The target was an HTH arsR-type domain-containing protein from bacteria.

Target sequence: MKTEDHSFLKSETIENVSRIFKVLADPTRIKILYLLSQEECNVNHIAEVLEMSQSAVSHQLSMLRNLRLVKYRREEKTLFYSCDDEHVISLLKQAIEHSEHH

Starting nanobody, numbered sequentially along the chain: QVQLQESGGGLVQPGSSLRLSCAASGFTFKLYWMHWVRQAPGKGPEWVSSIVPLGRKTNYATSVKGRFSISRDNPSKTLYLQMNSLRPEDSAVYYCAASDILRPGGEDLNFDYRGQGTQVTVSS

Here is the predicted structure of the unmutated complex.
Amino acid sequence: MKTEDHSFLKSETIENVSRIFKVLADPTRIKILYLLSQEECNVNHIAEVLEMSQSAVSHQLSMLRNLRLVKYRREEKTLFYSCDDEHVISLLKQAIEHSEHH
Amino acid sequence: QVQLQESGGGLVQPGSSLRLSCAASGFTFKLYWMHWVRQAPGKGPEWVSSIVPLGRKTNYATSVKGRFSISRDNPSKTLYLQMNSLRPEDSAVYYCAASDILRPGGEDLNFDYRGQGTQVTVSS
């Protein structure tokens, strides 16, 4: 009768899962996460690899950081970003593998 | 059916160069670290070099750093090892290997896939 009586997924869990997939639904964020799963990069390096403006990259990194999907360390005036969530990278890997199998 | 097929080995004189190739199929190449490992007769396997899935970052064993260069071409699913200034101690069977994007490094010799190897012999 009561679908929210602890036997079903908590509303918070459902919302968090939905938020993860909304993040992954963006091609630019997919590219950033793929790159950062392999190496630590600053904004210039990411912008160069992805052929994007630094401002567009910075905006995406701010969003990913707020969601705890990337982290950074500061070296003087430069921020170096890396992945912060191996589980999300694992999901991305599965989606890529699925997309390449017909 | 995952396949890693090495080629380009041979018999050469000290100081010579060789370029090894590894053709990959049966897995999503761009999701894997690629590695070269070598094994000389009577010795255990020795990690030589690794390259990240995108190809931007490379690592080398101290014994080959400065002489060997690893690269990959993701469109053709091919891994390469350029070996310069070859020495007798570089003589070994060279294996191509792959590990999942989530398992960086190859120094622990823990790979998901490994090829059959190609013989490199450097003798005076």

All structures and effects on binding described here were computed, and would need confirming by experiment.

## Candidate 1: R56->K

The first change was R56->K, in the binder's CDR2 loop, where R56 formed a salt bridge with target E39 and lay against target V49. The binder carrying lysine was predicted to underperform the starting design, which remained the incumbent, or best design so far.

The variant could not be placed reliably on the target. Lysine is also positive, so charge alone was apparently not enough to replace arginine here.

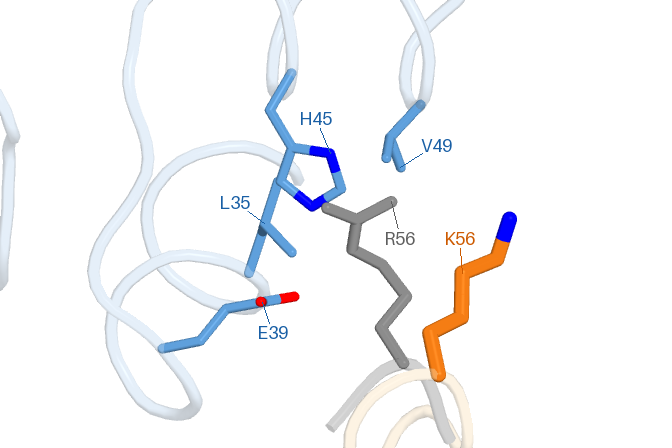
R56->K beside target L35, E39, H45 and V49, with the old side chain in gray, the new one in orange and target residues in blue. Only one of the repeated predictions is pictured each time, with dashes for its possible hydrogen bonds; the description keeps to bonds found in a majority of the models.

## Candidate 2: T28->Q and V52->A

This candidate paired T28->Q in CDR1 with V52->A in CDR2. Binder T28 rested on target E100, while V52 only grazed target Q38. The predicted interaction with the target suffered badly, and neither change was kept.

No dependable binding arrangement emerged. Glutamine may have been too long, or alanine too small to support its surroundings, but the two effects could not be separated.

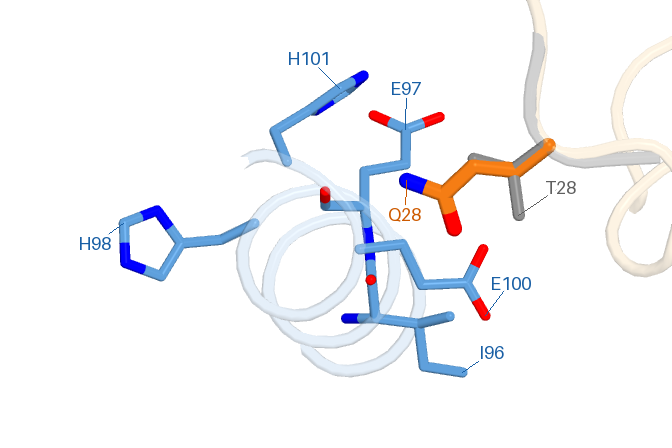
T28->Q near target E97, E100 and H101, with the variant laid onto the earlier design's pose.

## Candidate 3: R56->Y

The binder was altered by R56->Y, replacing the arginine that contacted target E39 and V49. Its modelled grip stayed about as it was, and the incumbent stood.

Tyrosine packed against target L35, E39 and H45 and hydrogen-bonded to E39. Binder K57 took up a salt bridge with target E39, while binder I101 lost its contact with target Y34. These gains and losses plausibly cancelled, with a neighbor supplying the missing charge.

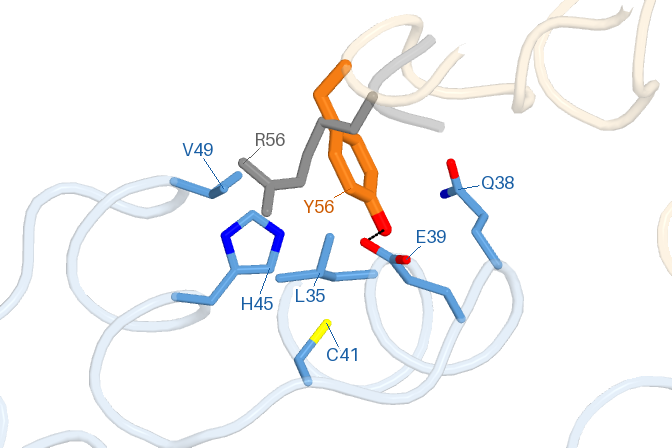
R56->Y among target L35, Q38, E39, H45 and V49.

## Candidate 4: K30->L

The CDR1 change K30->L replaced a lysine that made a salt bridge with target E100 and a backbone hydrogen bond with target Y34. It appeared beneficial to predicted binding, and this candidate became the incumbent.

Leucine kept the backbone bond and gave up the salt bridge, while binder L54 gained a contact with target L35. Exposed salt bridges often contribute little because water competes for both charges, so a small improvement in nearby packing may have outweighed the loss.

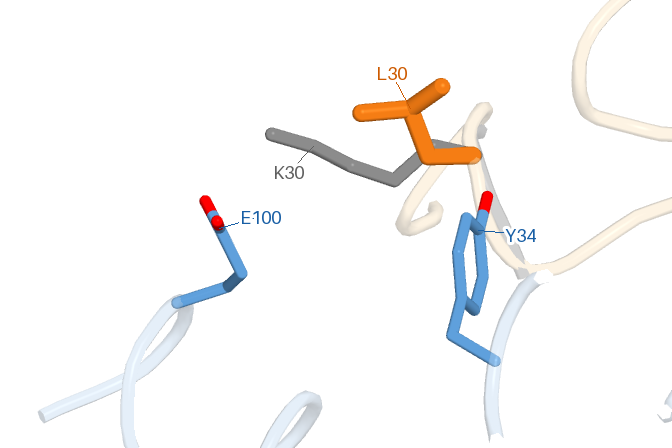
K30->L beside target Y34 and E100.

## Candidate 5: I101->Y

In CDR3, I101->Y replaced an isoleucine that leaned on target Y34. With the incumbent as the baseline, the change sharply lowered predicted affinity and was dropped.

The modelled complex was too uncertain to show new contacts. A long ring with a polar tip may have fitted poorly where a compact, branched hydrocarbon had sat.

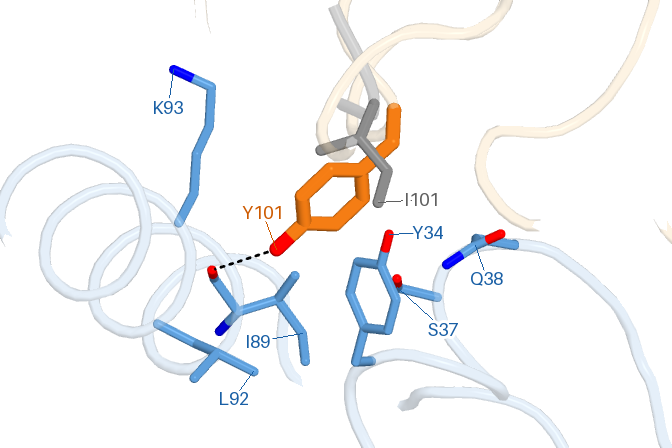
I101->Y among target Y34, S37, Q38 and I89.

## Candidate 6: P53->N

The change P53->N removed a CDR2 proline that sat against target Q38. The resulting binder was predicted to fall far short of the incumbent, so proline stayed.

No trustworthy fit was found. Proline restricts the backbone and offers a small nonpolar surface, and asparagine may have sacrificed both the loop's shape and its packing.

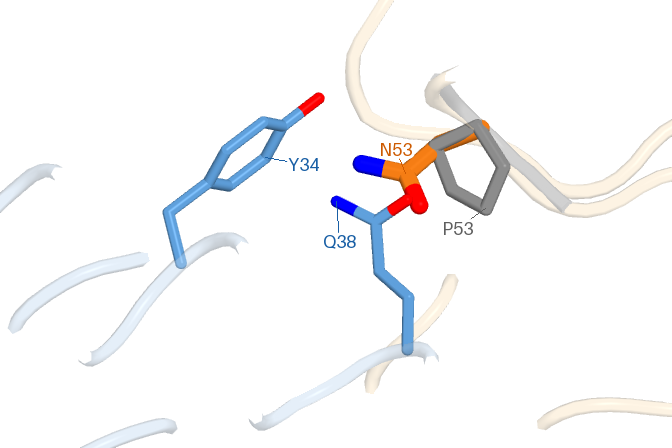
P53->N near target Y34 and Q38, with the variant superimposed on the earlier design's pose.

## Candidate 7: P53->G and R56->L

Two CDR2 changes came together, P53->G and R56->L. The proline touched target Q38, and the arginine contacted target V49 and paired with E39. The computed interaction suffered severely, and the pair was discarded.

The binder's position became uncertain. Glycine could have made the loop too flexible, and leucine could not keep the salt bridge, but this candidate alone did not show which mattered.

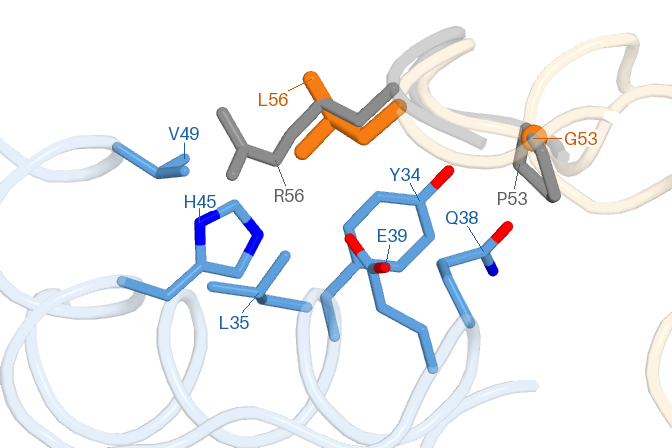
P53->G and R56->L with target Y34, Q38, E39 and V49.

## Candidate 8: L31->R

CDR1 was altered by L31->R, at a leucine nestled against target K93, I96 and E97. The binder's predicted grip was greatly loosened, and the incumbent held.

No new contacts could be assigned with confidence. Leucine probably suited the surface formed by target I96 and the hydrocarbon stems of its charged neighbors, whereas arginine brought extra length and a positive charge near target K93.

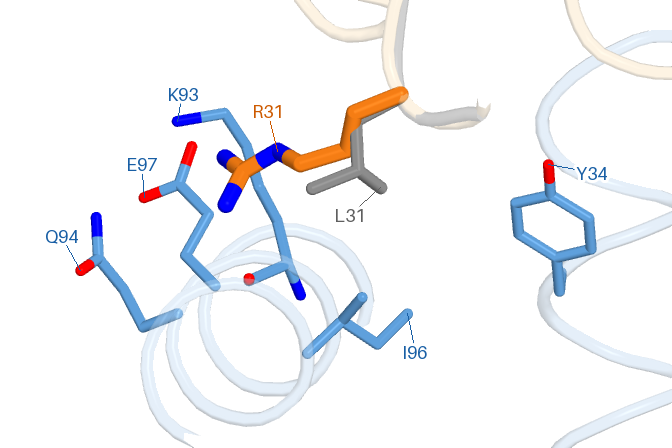
L31->R near target K93, I96 and E97, with the variant laid onto the earlier design's pose.

## Candidate 9: L31->F

The change L31->F put an aromatic ring in place of the same leucine, which touched target K93, I96 and E97. It appeared highly detrimental to modelled binding and was not adopted.

This variant also lacked a convincing placement. Since phenylalanine is nonpolar too, the site seemed to depend on leucine's size and shape as well as its hydrophobicity.

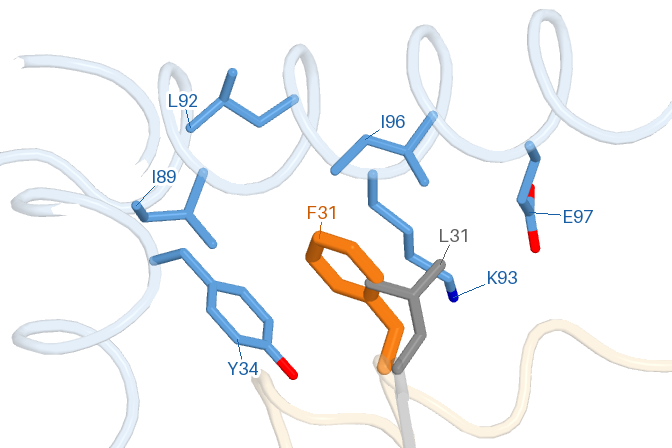
L31->F among target Y34, K93, I96 and E97.

## Candidate 10: D100->G and L102->F

CDR3 received both D100->G and L102->F. Binder D100 packed against target K93 and formed a salt bridge with it, while L102 lay on target I89 and S90. Relative to the incumbent, the pair greatly lowered expected affinity and was set aside.

The bound arrangement was unresolved. Loss of the charge pair, a looser backbone or crowding by the ring could each have contributed.

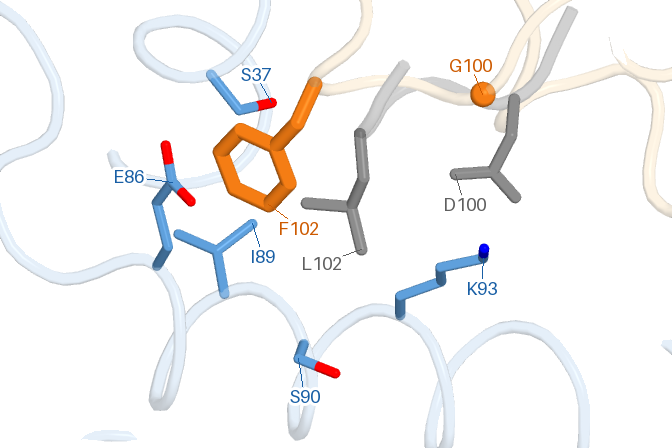
D100->G and L102->F with target E86, I89, S90 and K93.

## Candidate 11: R56->M and I101->H

This candidate combined R56->M, at the arginine touching target E39 and V49, with I101->H, at the isoleucine touching target Y34. It was predicted to underperform the incumbent by a wide margin, and neither change went forward.

No reliable complex was obtained. A polar ring at binder position 101 may have caused the same difficulty as tyrosine, although a contribution from methionine could not be excluded.

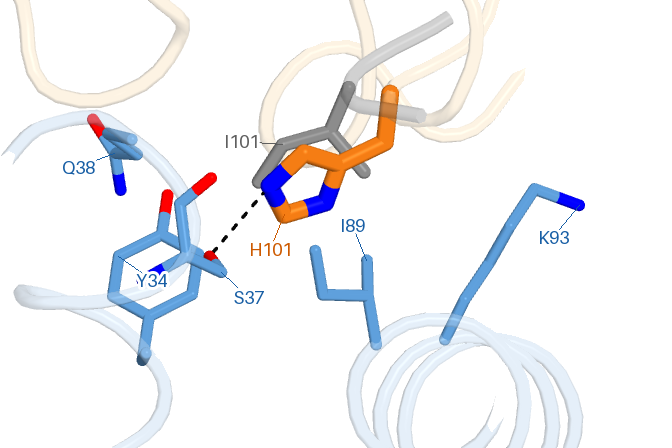
I101->H near target Y34, S37, Q38 and I89.

## Candidate 12: D100->I

The single change D100->I replaced the CDR3 aspartate that paired with target K93. The predicted interaction suffered heavily, so aspartate was retained.

The variant had no well-defined position on the target. Isoleucine cannot balance lysine's charge, which suggested that this salt bridge mattered, though a branched side chain might also have disturbed the loop.

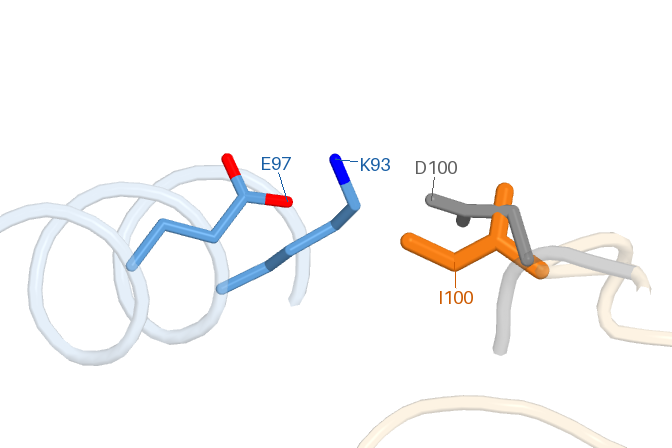
D100->I beside target K93 and E97, with the variant overlaid on the earlier design's pose.

## Candidate 13: V52->D

The binder was altered by V52->D, at a CDR2 valine that only brushed target Q38 and E39. Its computed grip became much looser, and the change was dropped.

New contacts could not be established. Aspartate would have placed a negative charge near target E39, making repulsion and the cost of shedding water likely explanations.

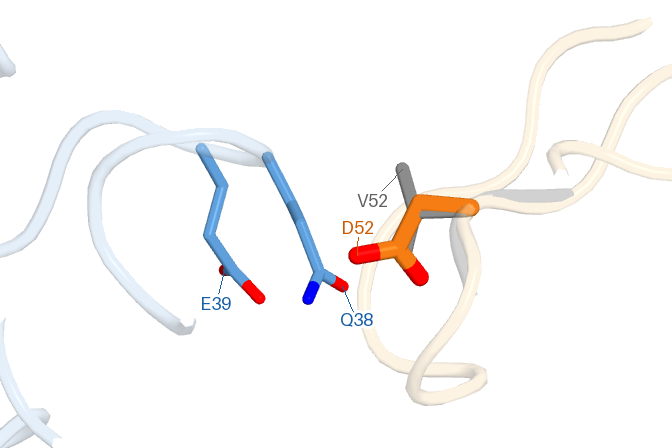
V52->D near target Q38 and E39, with the variant laid onto the earlier design's pose.

## Candidate 14: P53->L

With P53->L, a larger nonpolar residue replaced the CDR2 proline resting on target Q38. The change appeared strongly detrimental to predicted binding, leaving the incumbent in place.

No credible docking resulted. Polar asparagine and nonpolar leucine had now both fared poorly, pointing to proline's compact ring and backbone constraint as the probable requirements.

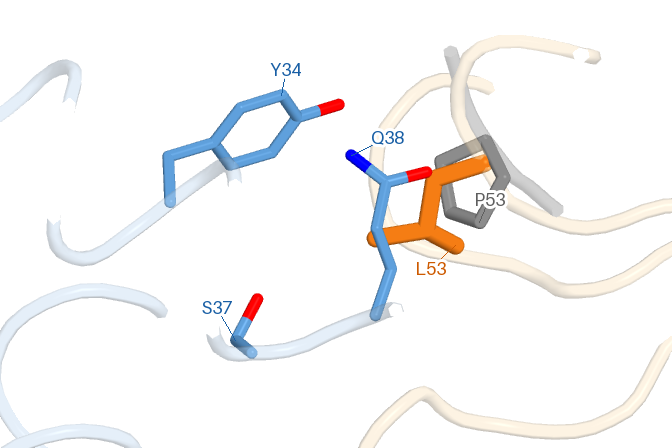
P53->L beside target Y34, S37 and Q38.

## Candidate 15: R56->M and I101->W

Here R56->M was joined by I101->W. The arginine had contacted target E39 and V49, and the isoleucine target Y34. Against the incumbent, the combination steeply lowered computed affinity and was not kept.

How this variant would sit was unclear. Tryptophan was possibly too bulky, in line with the other rings tried at binder position 101, but the accompanying methionine again prevented a clean attribution.

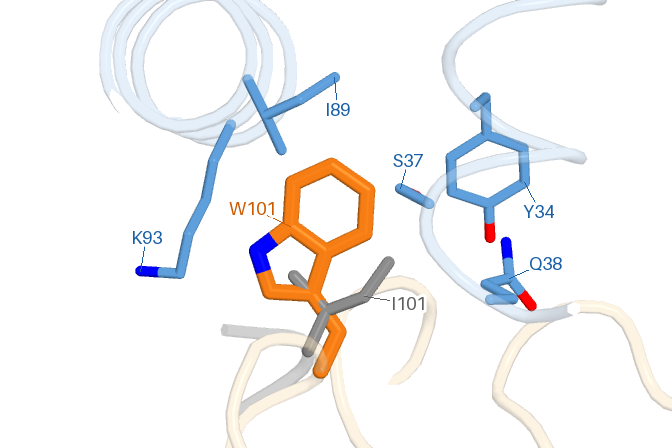
I101->W among target Y34, S37, I89 and K93.

## Candidate 16: V52->I and P104->K

This candidate carried V52->I in CDR2 and P104->K in CDR3. The valine scarcely reached target Q38 and E39, and the proline had no lasting contact with the target. The variant was predicted to outperform the incumbent and replaced it, bringing both changes forward.

Binder I52 packed against target Q38 and E39, while K104 made no consistent contact. Isoleucine's extra carbon may have filled a small gap, although an indirect effect of K104 on loop shape or overall charge remained possible.

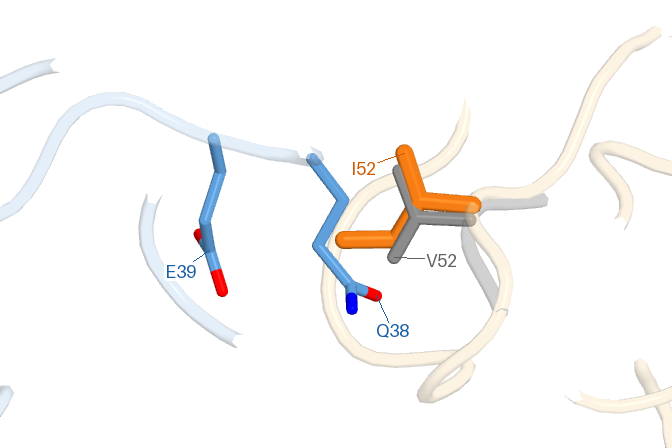
V52->I beside target Q38 and E39.

## Candidate 17: R56->Y

The change R56->Y was tried on the new incumbent, whose R56 lay against target E39 and H45, with a salt bridge to the first and a hydrogen bond to the second. The modelled interaction was essentially unaffected, and arginine stayed.

Tyrosine contacted target L35, E39 and H45, hydrogen-bonding to the last two. Binder K57 again formed a salt bridge with target E39, which probably helped compensate for the missing arginine.

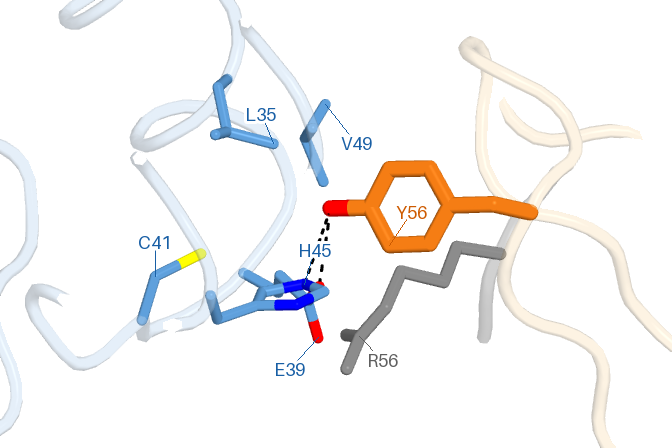
R56->Y among target L35, E39, H45 and V49.

## Candidate 18: R56->L

The binder was altered by R56->L alone, replacing the arginine bonded to target E39 and H45. Its expected grip remained much the same, and the incumbent was kept.

Leucine rested on target V49, so nonpolar packing could apparently stand in for the polar contacts. This made P53->G the likelier cause of the loss in candidate 7, although the surrounding sequence had since changed.

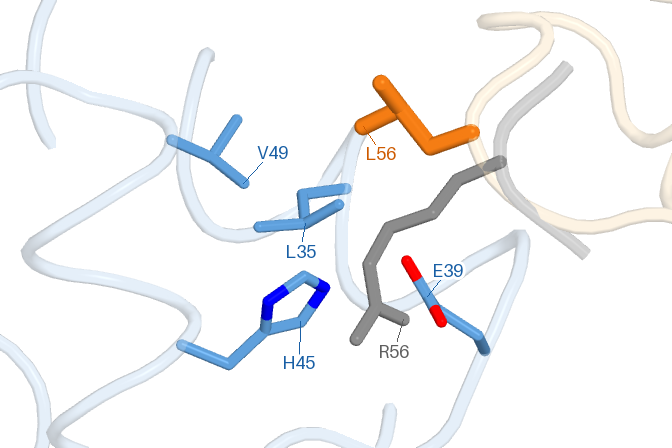
R56->L near target L35, E39, H45 and V49.

## Candidate 19: W33->F

In CDR1, W33->F replaced a tryptophan that made only glancing contact with target Q38. The change appeared beneficial to computed binding, and this candidate became the incumbent.

Phenylalanine packed against target Q38. The smaller ring may have settled more easily beside a residue that the binder's CDR2 also contacted.

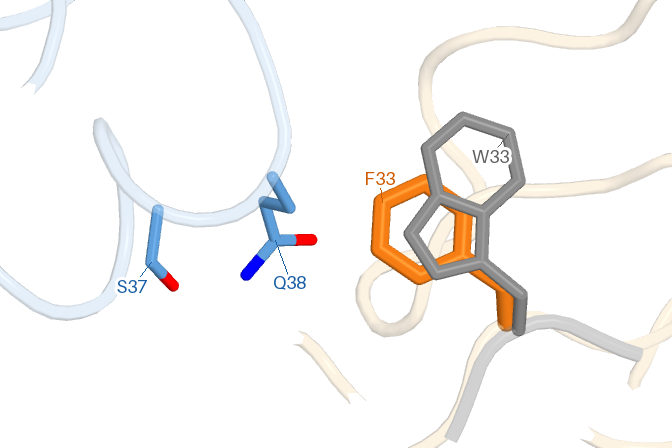
W33->F beside target S37 and Q38.

## What the predictions favored

The best design overall was candidate 19, which carried K30->L, W33->F, V52->I and P104->K and was predicted to bind far better than the start.

Final sequence: QVQLQESGGGLVQPGSSLRLSCAASGFTFLLYFMHWVRQAPGKGPEWVSSIIPLGRKTNYATSVKGRFSISRDNPSKTLYLQMNSLRPEDSAVYYCAASDILRKGGEDLNFDYRGQGTQVTVSS

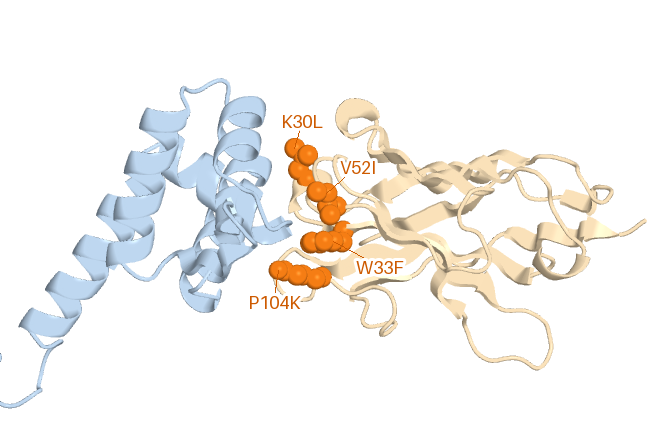
The whole final complex, with the target in pale blue, the binder in pale orange and side chains that differ from the start as orange spheres.

The modelled interface used all three CDR loops on a mostly helical site. Around target Y34, Q38 and E39, the predictions favored close nonpolar packing from binder F33, I52 and a rigid P53, though I52 was never tested apart from K104. Binder L30 and L54 added backbone hydrogen bonds with target Y34 and Q38, respectively.

Across the rest of the site, they favored aliphatic side chains and a well-placed acid. Binder L31 lay on target K93, I96 and E97, binder I101 ended up against target S37 and I89, and binder D100 paired with target K93. Binder T28 touched target E100 and binder L102 touched target I89 and S90, but neither was changed alone, so their preferences were less certain.

Salt bridges seemed unequal in value, since the one from binder K30 was dispensable, and position 56 accepted tyrosine or leucine about as well as arginine, though not lysine. The predictions argued against replacing binder P53 or D100, putting an acid at 52, using arginine or phenylalanine at 31, or placing an aromatic ring at 101. They favored preserving the snug contacts and making modest adjustments of size where a side chain only just reached the target.